An antibody Fv against the transcriptional activator AllS

An arginine stood out from a helix in the middle of the site, offering a positive charge at its tip and a long hydrocarbon stalk to pack against. It belonged to AllS, a helix-turn-helix transcriptional activator from Pseudomonadota, and the binder facing it was an antibody Fv. No experiment lay behind the structures or binding outcomes described here; all were predictions.

Target: MGCTDKVFCEKLIMLSTESLIAFTTIMDCGSFTAAADKLGVTASNVSRSLAQLEKQLGVRLLTRTTRRLDLTAEGAWLLERAA

Starting design: VH: QVQLVQSGAEVKKPGASVKVSCKASGYTLTSYDMHWVRQAPGQGLEWMGTIDGGNGNANYAQKFQGRVSMTRDTSTSTVYMELSSLRYEDTAVYYCARELEFKEDGSGYSYPFALDYWGQGTLVTVSS VL: QSVLTQPASVSGSPGQSITISCTGTSSEFDDLEYVSWYQQHPGKAPKLMIYENSRRASGVSSRFSGSKSGNTASLTISGLQAEDEADYYCFSWLNKNRFVFGGGTKLTVL

Numbering ran sequentially along each chain, without an antibody numbering scheme. Binder residues carry the label VH or VL, and unlabelled residues belong to the target.

That arginine was Arg48. At the start, it formed salt bridges with VH Asp33 and VH Glu99, while VH Phe113 and VL Phe99 packed against it. CDR-H3 also reached Phe32 on a neighbouring helix, and VL Trp93 lay along Ala51, Gln52 and Lys55. Each candidate was made from, and compared with, the best design so far, called the working design.

1. VH glycine 108 to phenylalanine and VH tyrosine 109 to valine, both in CDR-H3, gave a candidate predicted to bind worse. The new ring packed on Thr65, but the glycine's backbone hydrogen bond to Thr66 was gone. Valine kept the tyrosine's contact with Phe32 without reaching Arg64, and VH Tyr111 lost its hydrogen bond to Glu54. Either mutation might have unsettled the loop.

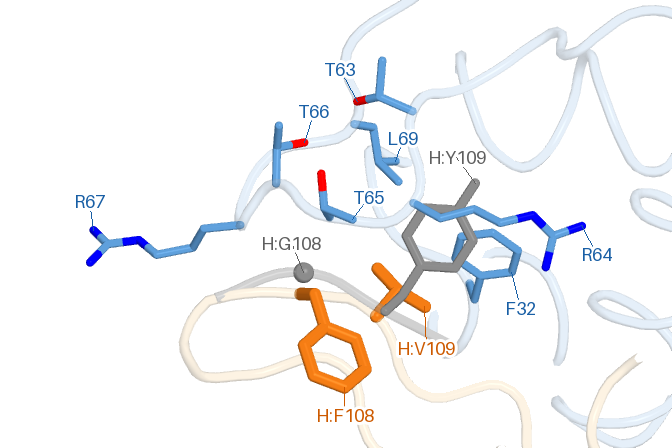
VH glycine 108 to phenylalanine and tyrosine 109 to valine near target Phe32, Arg64, Thr65 and Thr66, with old side chains gray, new ones orange and target residues blue. These views use one predicted model apiece and draw its polar contacts as dashes; the text counts only contacts that most of the models share.

2. With VH aspartate 33 to asparagine, in CDR-H1, the Fv was predicted to bind better. It gave up a salt bridge with Arg48, but kept the hydrogen bond to Thr42, packed on that residue and added a hydrogen bond to Asn45. An amide both donates and accepts hydrogen bonds, which probably suited these neutral polar neighbours. This became the working design.

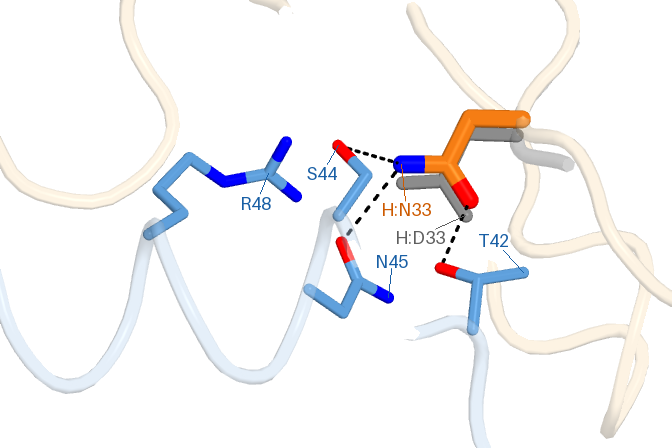
VH aspartate 33 to asparagine, with target Thr42, Ser44, Asn45 and Arg48.

3. The next candidate combined VH asparagine 33 to isoleucine, VL phenylalanine 29 to tryptophan and VL aspartate 31 to threonine, and was predicted to bind worse. Isoleucine could not replace the hydrogen bonds to Thr42 and Asn45, and VH Asp52 lost hold of Val41 and Thr42. In CDR-L1, the tryptophan only brushed Lys55, while the threonine lost the aspartate's faint contact there. The VH losses seemed the likelier cause, though the mutations were not separated.

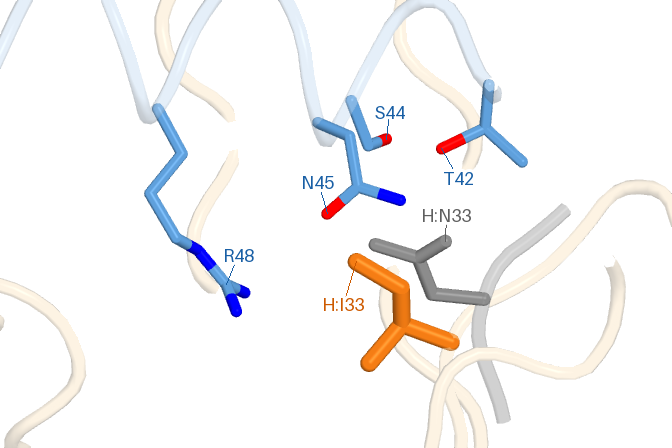
VH asparagine 33 to isoleucine beside target Thr42, Ser44, Asn45 and Arg48.

4. VH asparagine 33 to tyrosine left predicted binding about the same. Tyrosine still hydrogen-bonded to Asn45 and packed on Ser44, Asn45 and Arg48, but both it and VH Asp52 let go of Thr42. The new packing apparently balanced those losses, and the asparagine stayed.

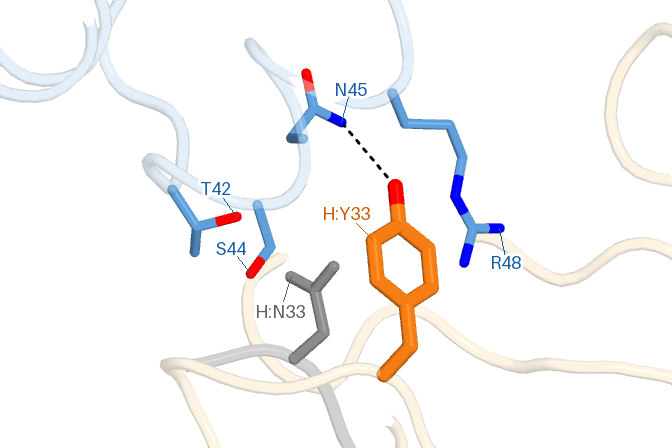
VH asparagine 33 to tyrosine, with target Thr42, Ser44, Asn45 and Arg48.

5. Together, VH phenylalanine 102 to leucine, VH proline 112 to aspartate and VL phenylalanine 29 to alanine were predicted to bind far worse. No reliable complex emerged, so the new contacts were unknown. In CDR-H3, the phenylalanine had rested on Phe32, Ala43, Ser44 or Ser47 and the proline on Ser44, whereas the VL residue had made no lasting contact. Shrinking the ring or freeing the backbone might have disrupted that fit.

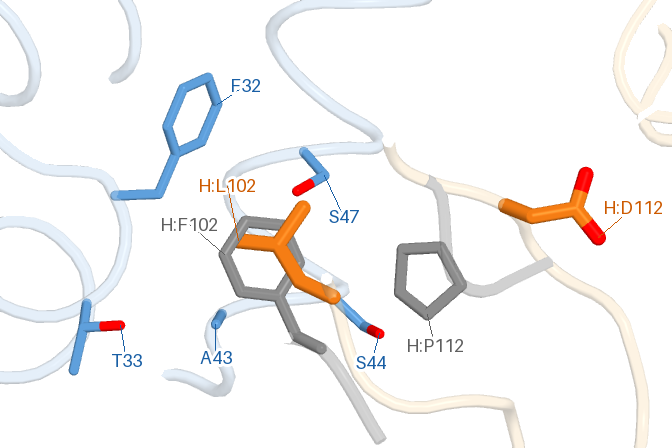
VH phenylalanine 102 to leucine and proline 112 to aspartate near target Phe32, Ala43, Ser44 and Ser47.

6. A candidate carrying VH serine 31 to leucine, VH glutamate 99 to arginine and VH glycine 108 to leucine was predicted to bind far worse. It could not be placed on the target with confidence. The serine, in CDR-H1, had only grazed Thr42, and the glycine Thr66 and Arg67. The glutamate, at the base of CDR-H3, had hydrogen-bonded to Ser44 and paired with Arg48, so reversing its charge was a plausible culprit.

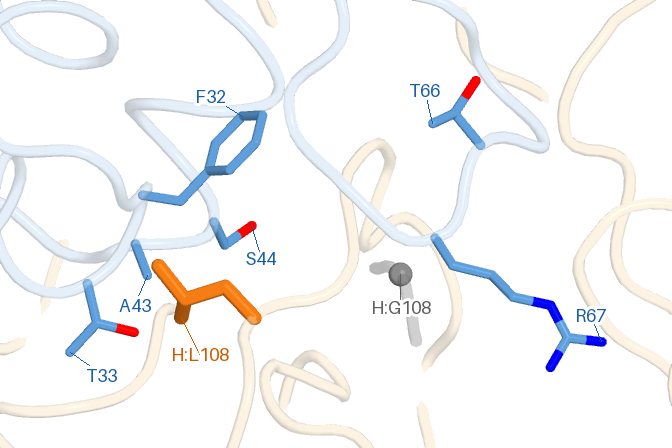
VH glycine 108 to leucine, laid onto the earlier design's pose, near target Phe32, Thr66 and Arg67.

7. VH phenylalanine 113 to tryptophan, in CDR-H3, was predicted to bind better. The larger ring kept the packing on Arg48 and Ala51 and extended it to Ser47, although VH Pro112 slipped off Ser44. The indole seemed to cover this face of the helix more fully, and it joined the working design.

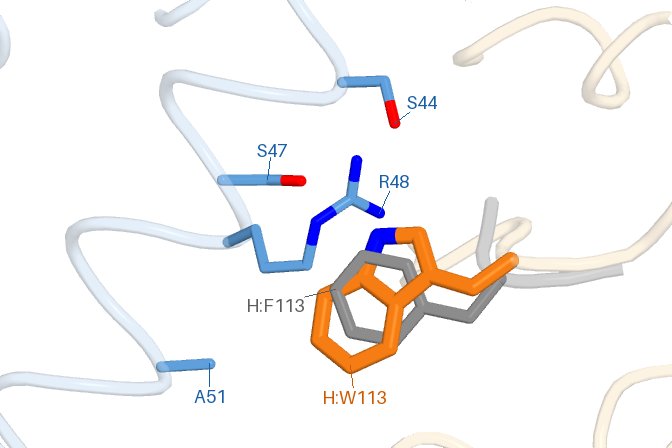
VH phenylalanine 113 to tryptophan against target Ser44, Ser47, Arg48 and Ala51.

8. When VH aspartate 52 to alanine, VH asparagine 55 to serine and VH phenylalanine 102 to tyrosine came together, the Fv was predicted to bind far worse. In CDR-H2, alanine lost the hydrogen bonds to Asn45 and the Thr42 backbone, and serine lost a light touch on Gly40 and Val41. The tyrosine left the phenylalanine's seat among Phe32, Ala43, Ser44 and Ser47, perhaps for lack of room for its hydroxyl. New contacts from VH Glu101 to Ala43 and Ser44 evidently did not compensate.

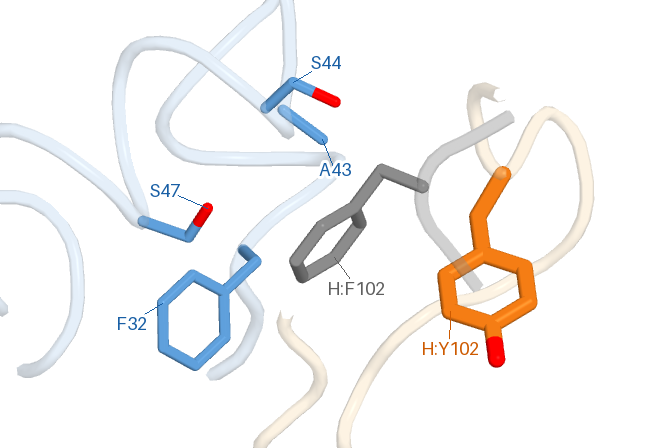
VH phenylalanine 102 to tyrosine, with target Phe32, Ala43, Ser44 and Ser47.

9. Pairing VH aspartate 52 to glycine with VH tryptophan 113 to proline produced a candidate predicted to bind worse. Glycine made none of the aspartate's contacts with Val41, Thr42 and Asn45. Proline scarcely reached Arg48, where the indole had spanned Ser47 to Ala51. Both removals probably mattered, but their shares were unknown.

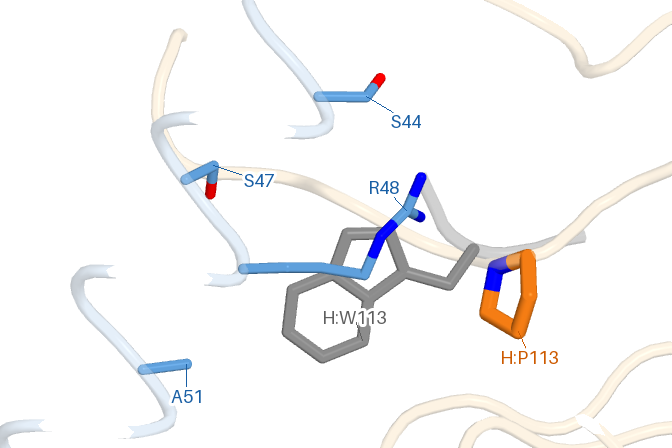
VH tryptophan 113 to proline beside target Ser44, Ser47, Arg48 and Ala51.

10. On its own, VL tryptophan 93 to glutamine was predicted to bind worse. This CDR-L3 ring had covered Arg48, Ala51, Gln52 and Lys55, and glutamine retained only Arg48. VL Leu94 also lost its backbone hydrogen bond to Lys55. A slim polar side chain seemed unable to span successive helical turns as the indole had.

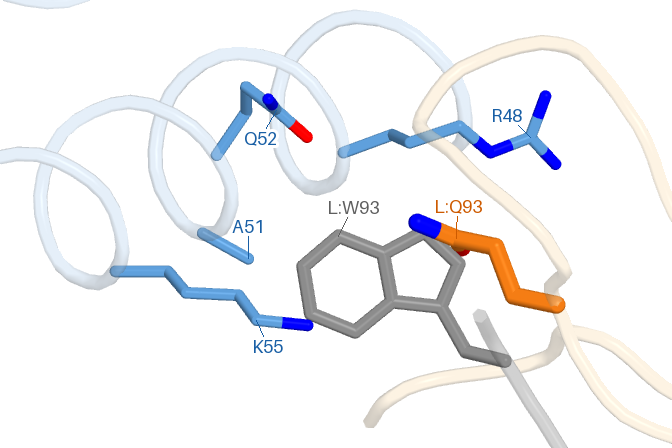
VL tryptophan 93 to glutamine along target Arg48, Ala51, Gln52 and Lys55.

11. Predicted binding hardly changed with VH aspartate 105 to isoleucine. The aspartate, in CDR-H3, had barely reached Arg67, and isoleucine made no persistent contact. The position probably lay too far out for its chemistry to count, and the mutation was not kept.

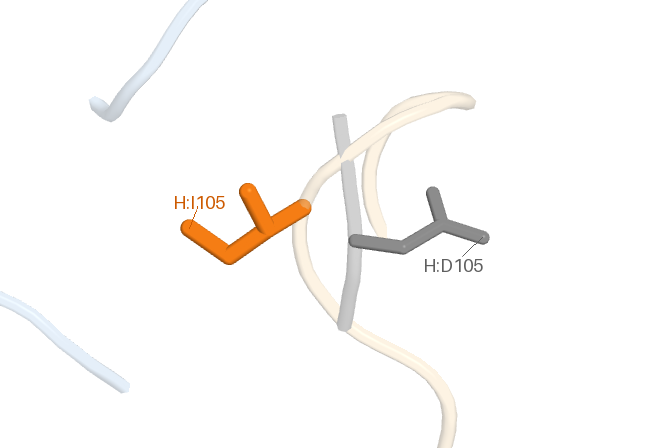
VH aspartate 105 to isoleucine, with no target residue near enough to be drawn.

12. VH glycine 54 to leucine and VH glycine 106 to aspartate were jointly predicted to bind better. Both glycines had only skimmed the target. In CDR-H2, leucine now packed on Gly40 and Val41, and neighbouring VH Asn55 hydrogen-bonded to the Gly40 backbone. In CDR-H3, the aspartate made a backbone-to-backbone hydrogen bond with Arg67. Either might have secured an edge of the interface, and both entered the working design.

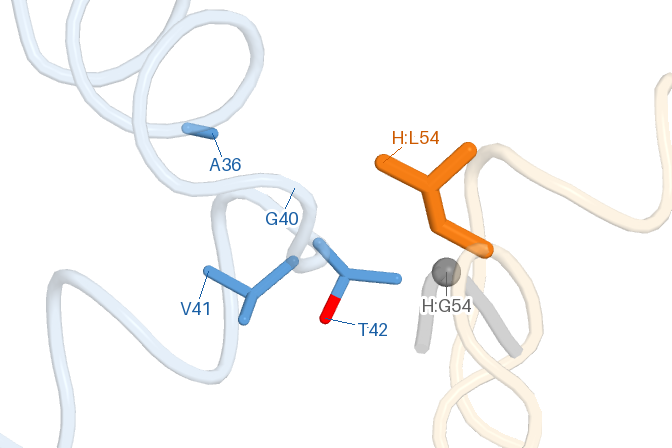
VH glycine 54 to leucine near target Ala36, Gly40, Val41 and Thr42.

13. After VH glutamate 99 to tryptophan alone, the Fv was predicted to bind far worse. The glutamate had hydrogen-bonded to Ser44, and the candidate yielded no dependable pose. Like arginine earlier, tryptophan was bulkier and lacked the carboxylate, suggesting a tight spot suited to a hydrogen-bond acceptor.

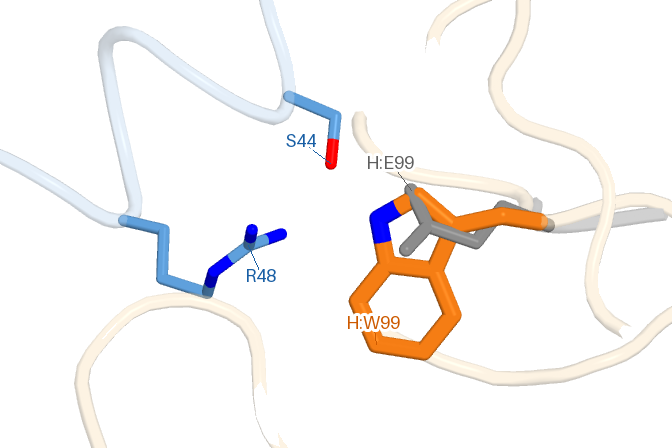
VH glutamate 99 to tryptophan, laid onto the earlier design's pose, beside target Ser44 and Arg48.

14. The combination of VH tryptophan 113 to aspartate, VL glutamate 33 to tyrosine and VL tryptophan 93 to threonine was predicted to bind worse. The aspartate traded packing on Ser47, Arg48 and Ala51 for a salt bridge with Arg48, and the threonine lost all the other indole's contacts. In CDR-L1, tyrosine packed on Lys55 where glutamate had made no stable contact. These gains apparently could not replace the rings covering the helix.

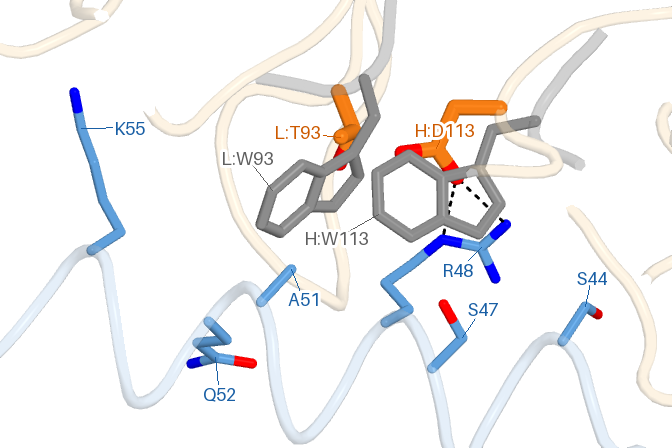
VH tryptophan 113 to aspartate and VL tryptophan 93 to threonine, with target Ser47, Arg48, Ala51, Gln52 and Lys55.

15. VH aspartate 52 to asparagine, VH leucine 54 to aspartate and VH glutamate 104 to aspartate made a candidate predicted to bind far worse. Both CDR-H2 positions fell back to glancing contact, losing the hydrogen bonds to Thr42 and Asn45 and the packing on Gly40 and Val41. In CDR-H3, the shorter acid still touched Phe32 and hydrogen-bonded to Thr33, but lost Ser31 and the bonds to the Phe32 and Thr33 backbone. The damage seemed spread over both loops.

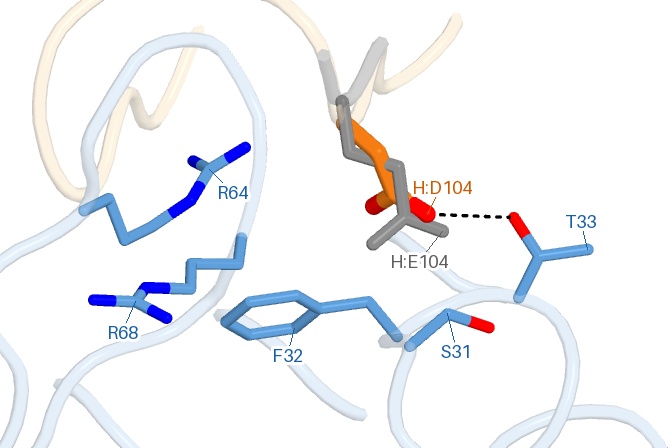
VH glutamate 104 to aspartate near target Ser31, Phe32, Thr33, Arg64 and Arg68.

16. With VH glutamate 104 to aspartate and VH tryptophan 113 to phenylalanine, the design was predicted to bind worse. This time the aspartate held Phe32 and gained a salt bridge with Arg68, but lost Ser31 and Thr33. Phenylalanine no longer reached Ser47. Since this reversed the gain in candidate 7, the cost of the shorter acid remained uncertain.

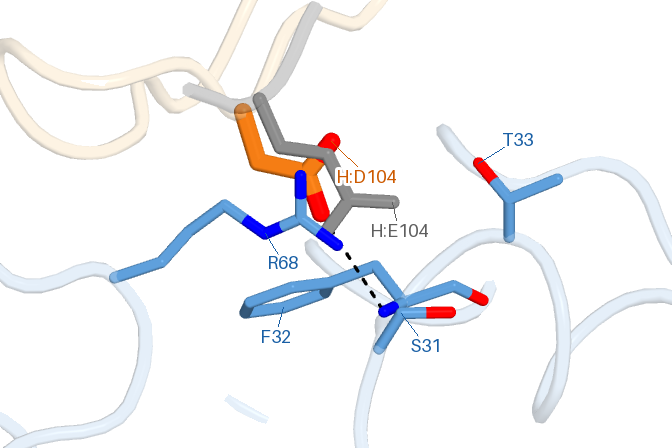
VH glutamate 104 to aspartate, with target Ser31, Phe32, Thr33 and Arg68.

17. VL phenylalanine 99 to aspartate, in CDR-L3, was predicted to bind about equally well. Packing on Arg48 gave way to a salt bridge with it, and VL Trp93 lost its own contact with that arginine. The charge pair seemed worth roughly what it displaced, and the phenylalanine stayed.

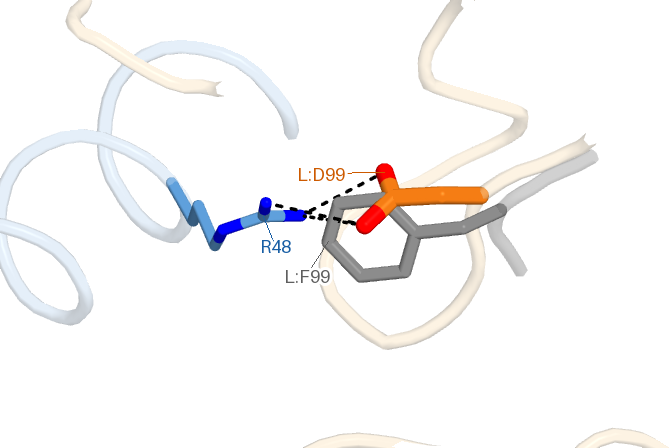
VL phenylalanine 99 to aspartate beside target Arg48.

18. A candidate with VH tyrosine 109 to proline, VL leucine 32 to tyrosine and VL glutamate 33 to asparagine was predicted to bind better. Proline gave up the packing on Phe32, but both CDR-L1 positions, previously without steady contacts, now engaged the target. The new tyrosine packed on Glu54, Lys55, Gly58, Val59 and Arg60 and hydrogen-bonded to the Gly58 and Val59 backbone, while the asparagine hydrogen-bonded to Lys55. VH Asp106 lost its bond to Arg67, and VH Trp113 gained one to Ser44. The CDR-L1 contacts offered a likely explanation, though no mutation was isolated, and all three were kept.

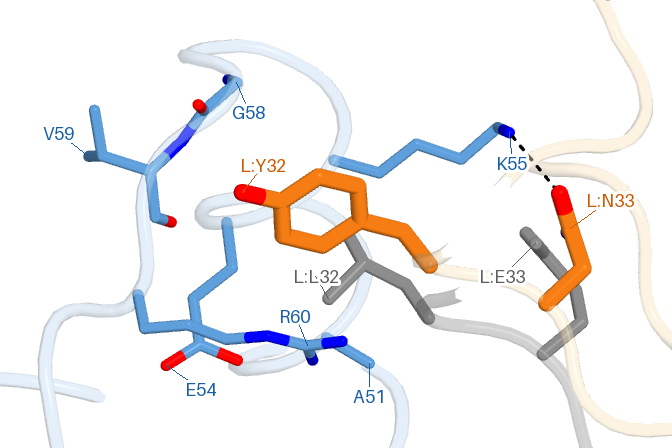
VL leucine 32 to tyrosine and glutamate 33 to asparagine near target Glu54, Lys55, Gly58, Val59 and Arg60.

Candidate 18 was the best overall, predicted to bind far better than the start and with a confidently modelled interface. It carried VH Asn33, Leu54, Asp106, Pro109 and Trp113, together with VL Tyr32 and Asn33.

Final design: VH: QVQLVQSGAEVKKPGASVKVSCKASGYTLTSYNMHWVRQAPGQGLEWMGTIDGLNGNANYAQKFQGRVSMTRDTSTSTVYMELSSLRYEDTAVYYCARELEFKEDDSGPSYPWALDYWGQGTLVTVSS VL: QSVLTQPASVSGSPGQSITISCTGTSSEFDDYNYVSWYQQHPGKAPKLMIYENSRRASGVSSRFSGSKSGNTASLTISGLQAEDEADYYCFSWLNKNRFVFGGGTKLTVL

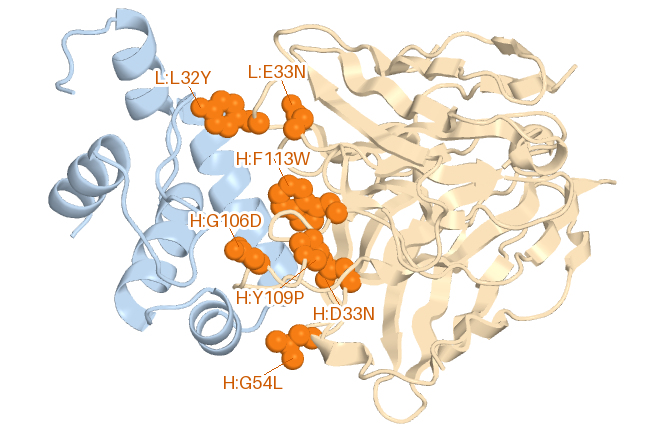
The whole final complex, with the target pale blue, the binder pale orange and side chains differing from the start as orange spheres.

The predictions favored broad aromatic cover on the target helix from Ser47 to Lys55, supplied by tryptophans at VH 113 and VL 93. Toward the start of that helix, they favored hydrogen bonding: glutamate at VH 99 for Ser44, and a neutral partner for Asn45 at VH 33, where asparagine and tyrosine performed alike. With less certainty, because these positions changed only in combinations, they favored aspartate at VH 52 for Thr42 and Asn45, phenylalanine at VH 102 against Phe32 and glutamate at VH 104 for the Phe32 and Thr33 backbone. The same caution applied at the edges, to leucine at VH 54 on Gly40 and Val41, and to VL Tyr32 and VL Asn33 around Lys55.

They argued against shrinking either tryptophan, putting bulky residues at VH 99 or stripping the hydrogen bonds around Thr42 and Asn45. Adding acids to meet Arg48 brought no predicted gain, and removing one at VH 33 helped. In these models, the target's arginine was well served by rings packed against it and polar groups fitted to its neighbours.